# Editing a minibinder against a GIY-YIG nuclease family protein

The target was a GIY-YIG nuclease family protein from Allomuricauda aequoris, possibly just one domain of it.

Target sequence: MQFPMGVYQVKNLVNGRVLIDNSVDMESKWNRHKMELKLGNHRIKELQHDWNKYGESHFEFEVLSELKKSEAETVDYNKELKMLQTMVLEELKIENIY

The site lay along a target helix, from Lys79 to Leu92, and took in the neighbouring strand and loops. The binder was a helical protein of 82 residues.

Starting design: DFARRLRRRFEEALRPVENPTMREHFLKFLERLEAALEAAGDDEEARRAVRARMEALLALLEIYVRERAADRAARRRRRRRQ

Here is the predicted structure of the unmutated complex.
């Protein structure tokens, strides 16, 4: 099984705030987020502050929508993922976003 | 009937979509909204809100189709260059 691509969230279980993002490889991207947060240099300042305050155990990763690999020859998956993310955000009406 | 007319417009807009996974996603999102419209029953405010979301989804589909058509045209021009 290949690493899934799709739209995911990282949820702060203390305050319900979420990071919404997409990736062609969600497992690698989540691992990169965790590494940056552990090193203290994540670009999203408010997420970094909350991570330092509450710790890793209070953050939950969840796949919101998976994008399967297309057999079409010239698919730009990053563009497809951006549209899929827009659709997910419209459906879920998430307000508390980092 | 709004729902039937929107569904017909949506299916027409879907025809040029080449990525079958994205076609499936657009249809699933429409189907959830159709179910929500039916679930709203006589609640006119809820029905109005769902209809607006259905129009928004169709607008997103139309944007997606235009952007992918533009991408295909740009790639064809690059392939013709030496």
């Amino acid at each position: 099984m290949q690493f899934p691509m799709g739209v995911y969230q990282v949820k702060n279980l203390v305050n319900g705030r979420v990071l919404i993002d997409n990736s062609v490889d969600m497992e690698s991207k989540w691992n990169r987020h965790k590494m940056e947060l552990k090193l203290g240099n994540h670009r999203i300042k408010e997420l970094q502050h909350d991570w330092n305050k509450y710790g890793e155990s209070h953050f939950e990763f969840e796949v919101l929508s998976e994008l399967k690999k297309s057999e079409a020859e010239t698919v730009d998956y990053n563009k497809e993922l951006k549209m899929l993310q827009t659709m997910v955000l419209e459906e879920l009406k998430i307000e508390n976003i980092y | 009937d709004f729902a039937r007319r929107l569904r017909r417009r949506f299916e027409e807009a879907l025809r040029p979509v080449e990525n079958p996974t994205m076609r499936e996603h657009f249809l699933k999102f429409l189907e959830r909204l159709e179910a929500a419209l039916e679930a709203a029953g006589d609640d006119e405010e809820a029905r109005r809100a769902v209809r607006a979301r259905m129009e928004a989804l169709l607008a997103l589909l139309e944007i997606y189709v235009r952007e992918r058509a533009a991408d295909r045209a740009a790639r064809r021009r690059r392939r013709r260059r030496q």

All structures and binding effects here came from computation, not measurement. Each variant was built on, and compared with, the best design so far, called the baseline.

## N19L+R79D

The binder's loop residue Asn19 only grazed target Ser70, Val75 and Glu80, and its Arg79 brushed target Thr74. The pair was predicted to improve binding and became the baseline. Leu19 packed against target Val75 and Glu80, while Asp79 made no lasting contact. Added nonpolar packing seemed the likelier cause, though neither edit was tested alone.

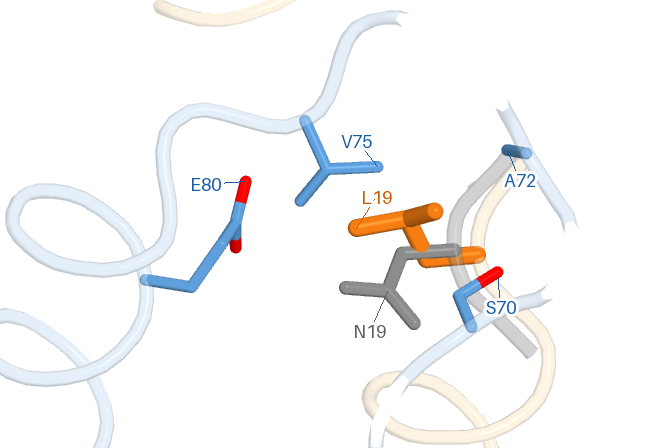
N19L beside target Ser70, Val75 and Glu80, with the old side chain gray, the new one orange and target residues blue. Dashes in these pictures mark polar contacts in a single prediction; a bond that most other predictions lack is treated as absent in the text.

## Y64P+R68N

In the binder's third helix, Tyr64 hydrogen-bonded to target Glu80 and packed against it and Met83, while Arg68 held target Lys79 and formed a salt bridge with Glu80. These edits were predicted to weaken binding greatly and were dropped. Pro64 barely reached the target and Asn68 lost contact. Proline, lacking a backbone NH, may also have distorted the helix.

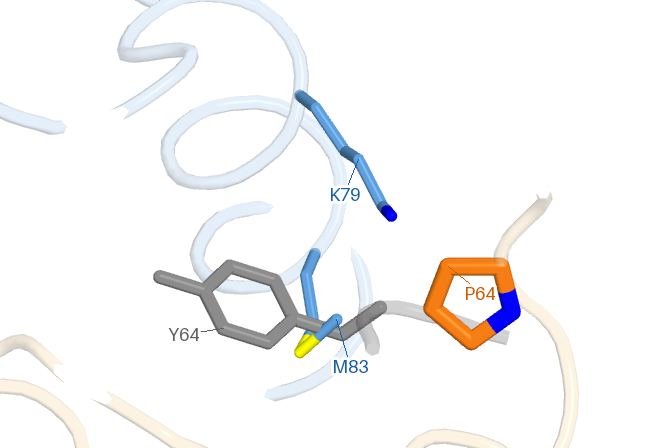
Y64P near target Lys79 and Met83, with the old binder laid onto the new pose.

## Y64I+R75V

Binder Tyr64 lay against target Glu80 and Met83, whereas binder Arg75 had no stable contact. The variant was predicted to impair binding severely and was discarded. Its placement on the target was too uncertain to read contacts from, so the missing tyrosine was only a suspect.

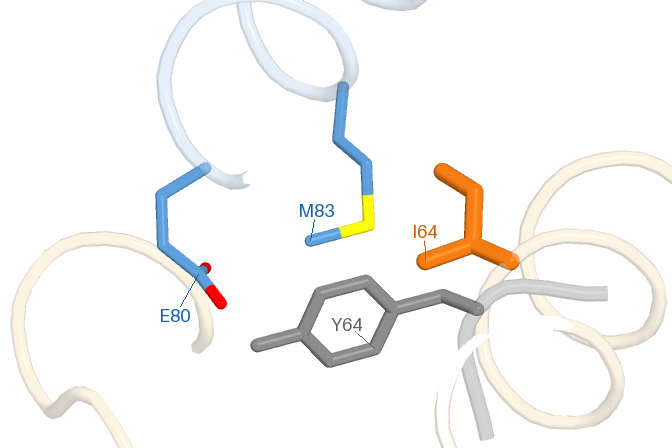
Y64I with target Glu80 and Met83.

## A56L+R68Q

Binder Ala56 rested on target Glu90, and binder Arg68 engaged target Lys79 and Glu80. Predicted binding was essentially unchanged, so the baseline stood. Leu56 still packed on Glu90, and Gln68 hydrogen-bonded to Glu80, suggesting that a neutral donor could stand in for the salt bridge.

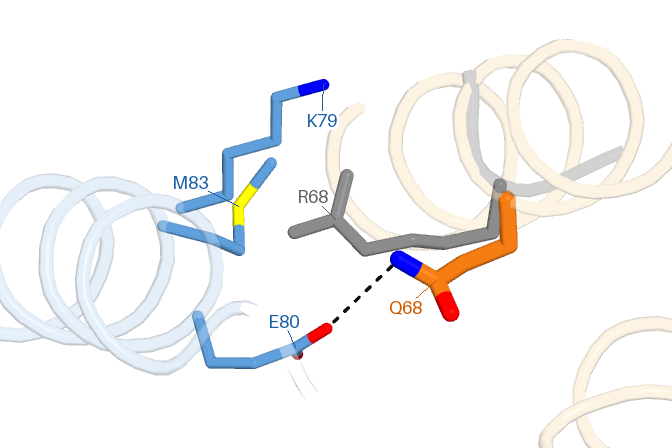
R68Q with target Lys79, Glu80 and Met83.

## L6V+A56T

Leu6, in the binder's first helix, had no steady partner on the target, while binder Ala56 touched target Glu90. Together the edits were predicted to stabilize the complex, and both were carried forward. Val6 stayed off the interface and Thr56 packed on the same glutamate, so the contacts did not explain the gain.

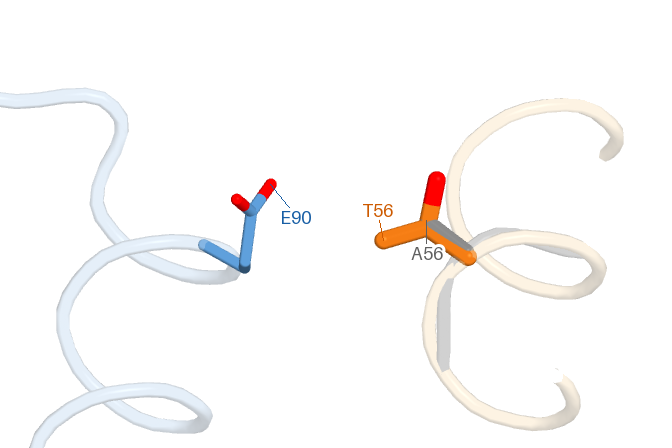
A56T next to target Glu90.

## H25Y+R68Q

His25, in the binder's second helix, hydrogen-bonded to the backbone of target Glu66 and packed on Leu84. Binder Arg68 still paired with target Glu80. This variant was predicted to destabilize the complex sharply and was dropped. Tyr25 lost the backbone bond and reached along the target helix to Met87, Val88 and Glu91, while Gln68 only grazed Glu80. Since R68Q had been tolerated earlier, losing histidine's hold on the strand was the likelier problem.

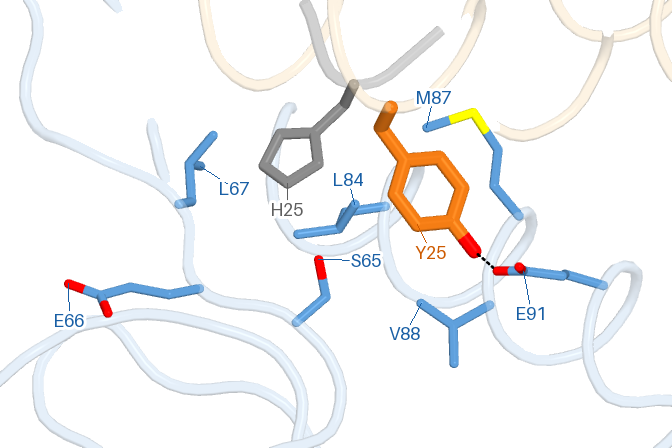
H25Y among target Glu66, Leu84, Met87, Val88 and Glu91.

## F29Y+R53Q

Binder Phe29 covered target Met87, Val88 and Glu91, and binder Arg53 hydrogen-bonded to the Glu91 backbone. The edits were predicted to leave binding about the same and were not kept. Tyr29 gave up Val88 but bonded to that backbone, perhaps compensating as Gln53 let go.

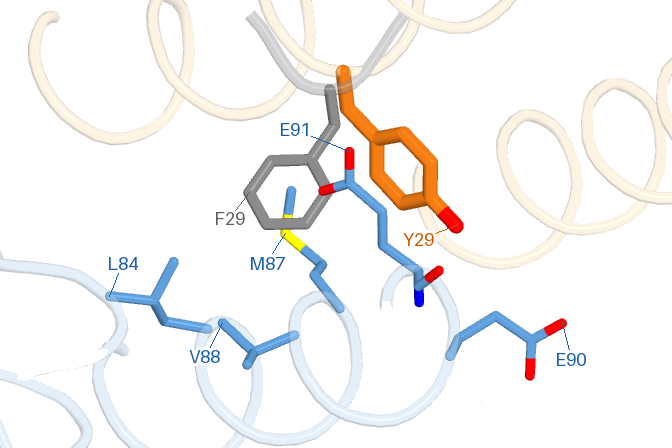
F29Y with target Met87, Val88 and Glu91.

## P20A+R53L

Binder Pro20 skimmed target Ser70, and binder Arg53 bonded to the backbone of target Glu91. No real change in binding was predicted, and the baseline remained. Ala20 made no steady contact and Leu53 packed on target Glu90. The arginine's hydrogen bond again appeared dispensable.

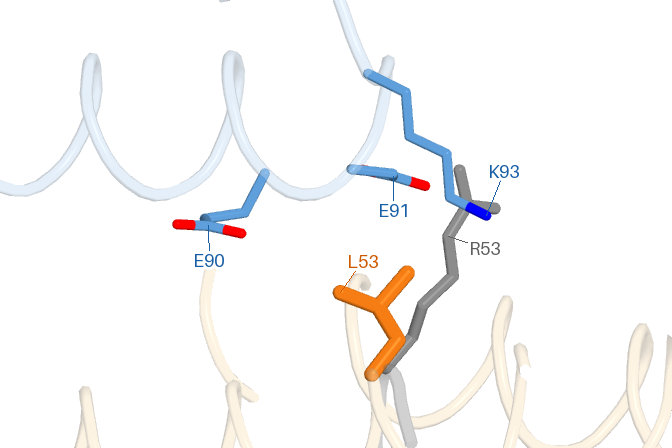
R53L near target Glu90, Glu91 and Lys93.

## R32K+L60N

Binder Arg32 formed a salt bridge with target Glu91, and binder Leu60 packed on target Thr86 and Met87. The pair was predicted to weaken binding and was set aside. Lys32 preserved the bridge, but Asn60 hardly touched the target helix. A short polar side chain was probably poor cover for this largely nonpolar patch.

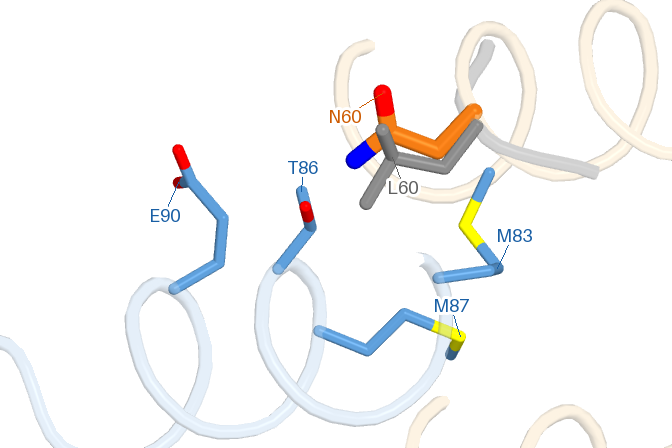
L60N facing target Met83, Thr86, Met87 and Glu90.

## F26V+L57Y

Binder Phe26 spanned target Met83 and Met87, while binder Leu57 only brushed Met87. This combination was predicted to impair binding and was dropped. Val26 reached Met87 alone, and Tyr57 packed there too, hydrogen-bonding to target Glu91. Binder Met22 lost Met83 and His25 lost its backbone bond, so the smaller valine, the bulkier tyrosine or both may have unsettled the fit.

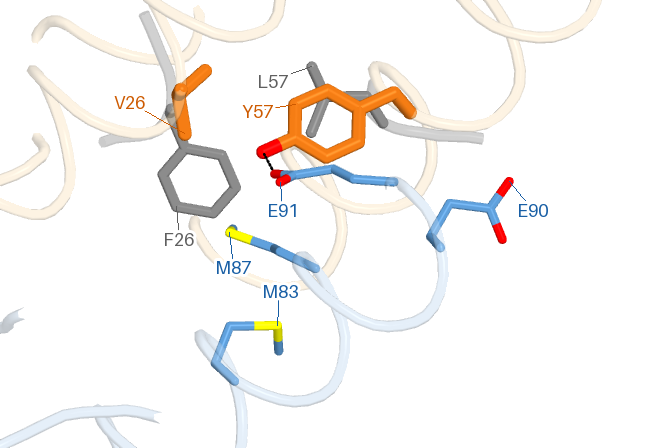
L57Y+F26V with target Met83, Met87 and Glu91.

## F29W+Y64L

Binder Phe29 sat on target Met87, Val88 and Glu91, and binder Tyr64 on target Glu80 and Met83. The edits were predicted to destabilize the complex, leaving the baseline in place. Trp29 exchanged Val88 for target Glu90. Leu64 kept Met83 but, lacking a hydroxyl, could not bond to Glu80, a plausible part of the cost.

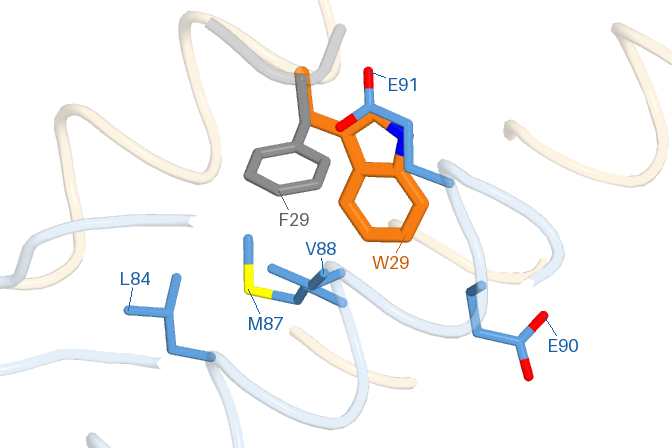
F29W with target Met87, Val88, Glu90 and Glu91.

## F29W+L60R

Binder Phe29 and Leu60 both packed on target Met87, the former also on Val88 and Glu91, the latter on Thr86. Replacing them was predicted to weaken binding, and neither edit was kept. Trp29 hydrogen-bonded to Glu91 but missed Val88, while Arg60 traded its packing for a salt bridge to target Glu90. The new polar contacts apparently did not repay the lost nonpolar ones.

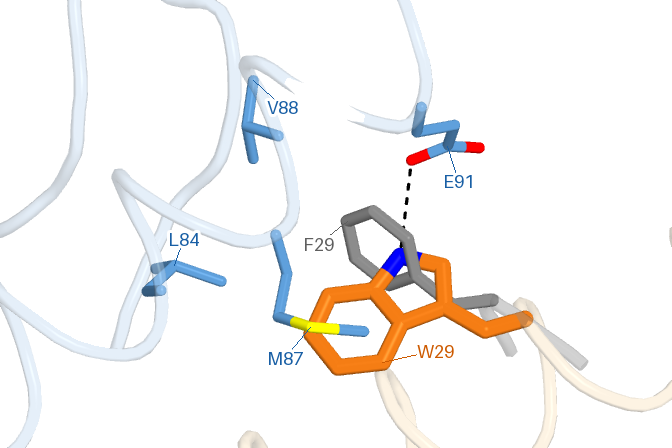
F29W beside target Leu84, Met87, Val88 and Glu91.

## T21P+L33K

Thr21, near the start of the binder's second helix, packed on target Lys68, while binder Leu33 had no stable contact. The variant was predicted to strengthen binding and became the baseline. Pro21 touched both Lys68 and Ser70 in the target loop, Lys33 formed a salt bridge with target Glu91, and binder Arg53 gained one with target Glu90. Proline suits a helix's first turn and lysine complemented the acidic patch, so either edit could have helped.

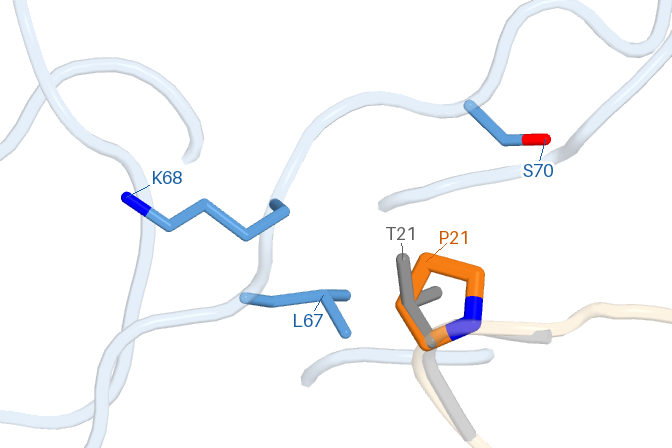
T21P against target Leu67, Lys68 and Ser70.

## R51E+R53K

Binder Arg51 had no steady target contact, whereas Arg53 now engaged target Glu90 and Glu91, close to the like charge of Lys93. Binding was predicted to change little, and the baseline was retained. Glu51 stayed clear of the target and Lys53 kept only the Glu91 backbone bond, suggesting that the arginine's other contacts added little overall.

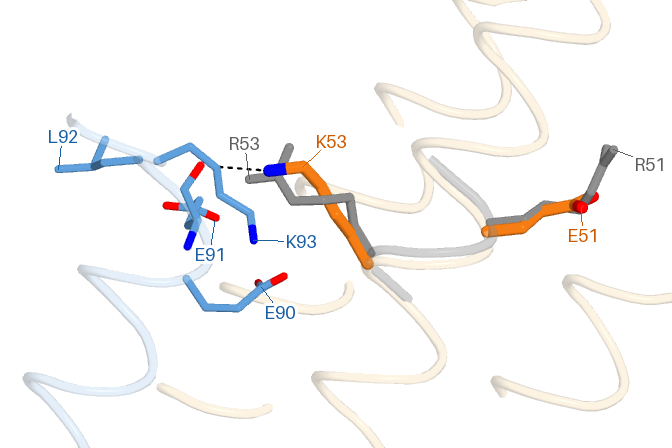
R53K+R51E with target Glu90, Glu91 and Lys93.

## L60I+Y64S

Binder Leu60 covered target Thr86 and Met87, and a turn away Tyr64 held target Glu80 and Met83. The pair was predicted to impair binding greatly and was discarded. Ile60 shifted from Met87 to target Glu90, and Ser64 touched only Met83. Serine seemed too short to deliver its hydroxyl to Glu80, though isoleucine's different branching may also have cost packing.

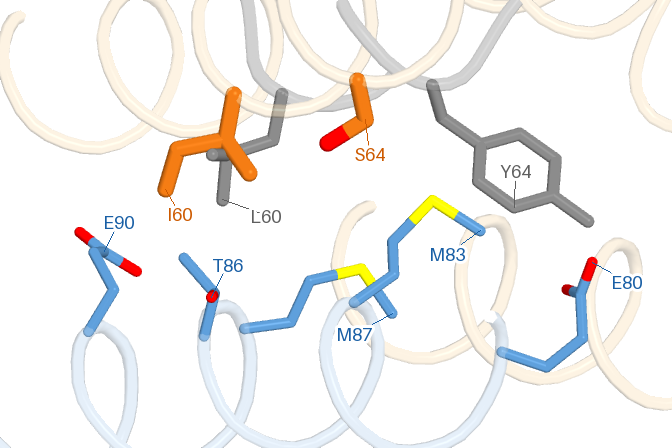
L60I+Y64S along target Glu80, Met83, Thr86, Met87 and Glu90.

## R53K+L60Q

Binder Arg53 contacted target Glu90, Glu91 and Lys93, while binder Leu60 rested on target Thr86 and Met87. These edits were predicted to destabilize the complex and were dropped. Lys53 barely reached the target, and Gln60 packed on target Met83 instead. With R53K tolerated before, losing the leucine was the more probable cause.

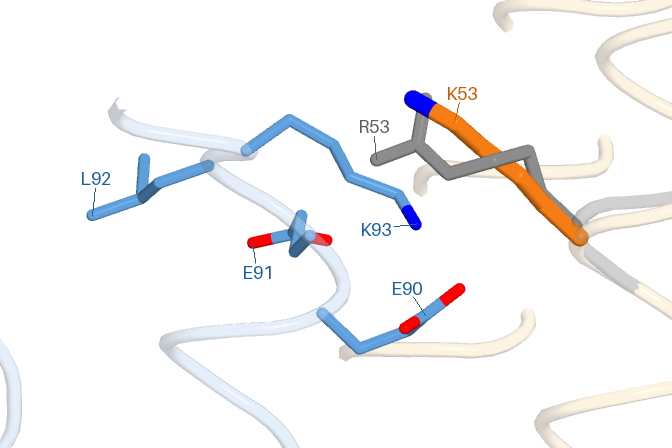
R53K near target Glu90, Glu91 and Lys93.

## M22L+Y64R

Binder Met22 and Tyr64 both packed on target Glu80 and Met83, with Met22 also reaching Leu67 and Tyr64 hydrogen-bonding to Glu80. The variant was predicted to weaken binding drastically and was not kept. Leu22 exchanged Leu67 for target Leu84, Arg64 formed a salt bridge with Glu80, and binder Leu19 lost its packing on Val75 and Glu80. Charge apparently could not replace the aromatic ring, although M22L may have shared the blame.

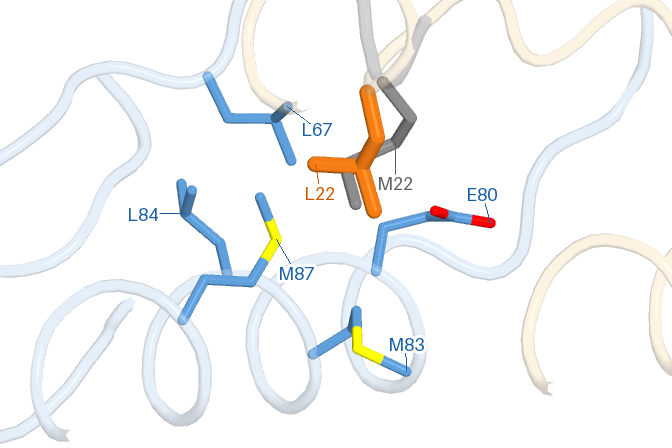
M22L among target Leu67, Glu80, Met83 and Leu84.

## What this target wants from a binder

The best design carried N19L+R79D, L6V+A56T and T21P+L33K. It was predicted to bind far better than the start, with a confidently modelled interface.

Final design: DFARRVRRRFEEALRPVELPPMREHFLKFLERKEAALEAAGDDEEARRAVRARMETLLALLEIYVRERAADRAARRRRDRRQ

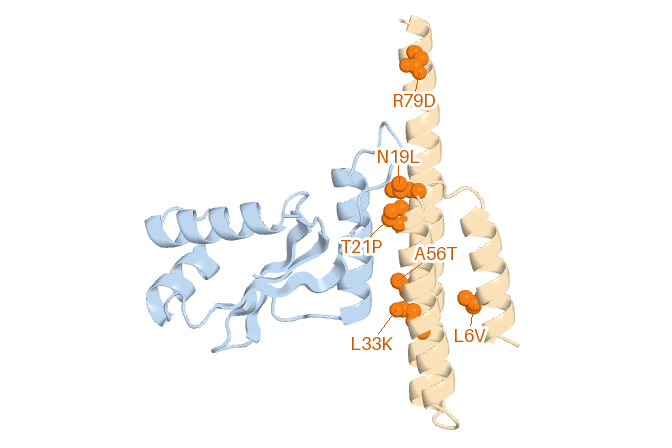
The final complex, with the target pale blue, the binder pale orange and side chains that differ from the start as orange spheres.

Edits always came in pairs, so preferences at single positions remained inferences. The predictions favored nonpolar cover for target Met83, Leu84, Met87 and Val88, built from binder Met22, Phe26, Phe29 and Leu60. Tyrosine was tolerated at binder position 29. Every variant replacing Leu60 or Tyr64 fared worse, the tyrosine apparently supplying both a ring for target Met83 and a hydroxyl for Glu80. Binder His25 seemed worth keeping for its bond to the target strand.

At the edges, the predictions favored binder Leu19 and Pro21 against the target loop, Thr56 beside target Glu90, and positive side chains at binder positions 32 and 33 facing target Glu91. Binder Arg53 and Arg68 appeared more replaceable. The changes to avoid were proline in mid-helix, a smaller side chain at binder position 26 combined with a bulkier one at 57, and trading central packing for hydrogen bonds or salt bridges.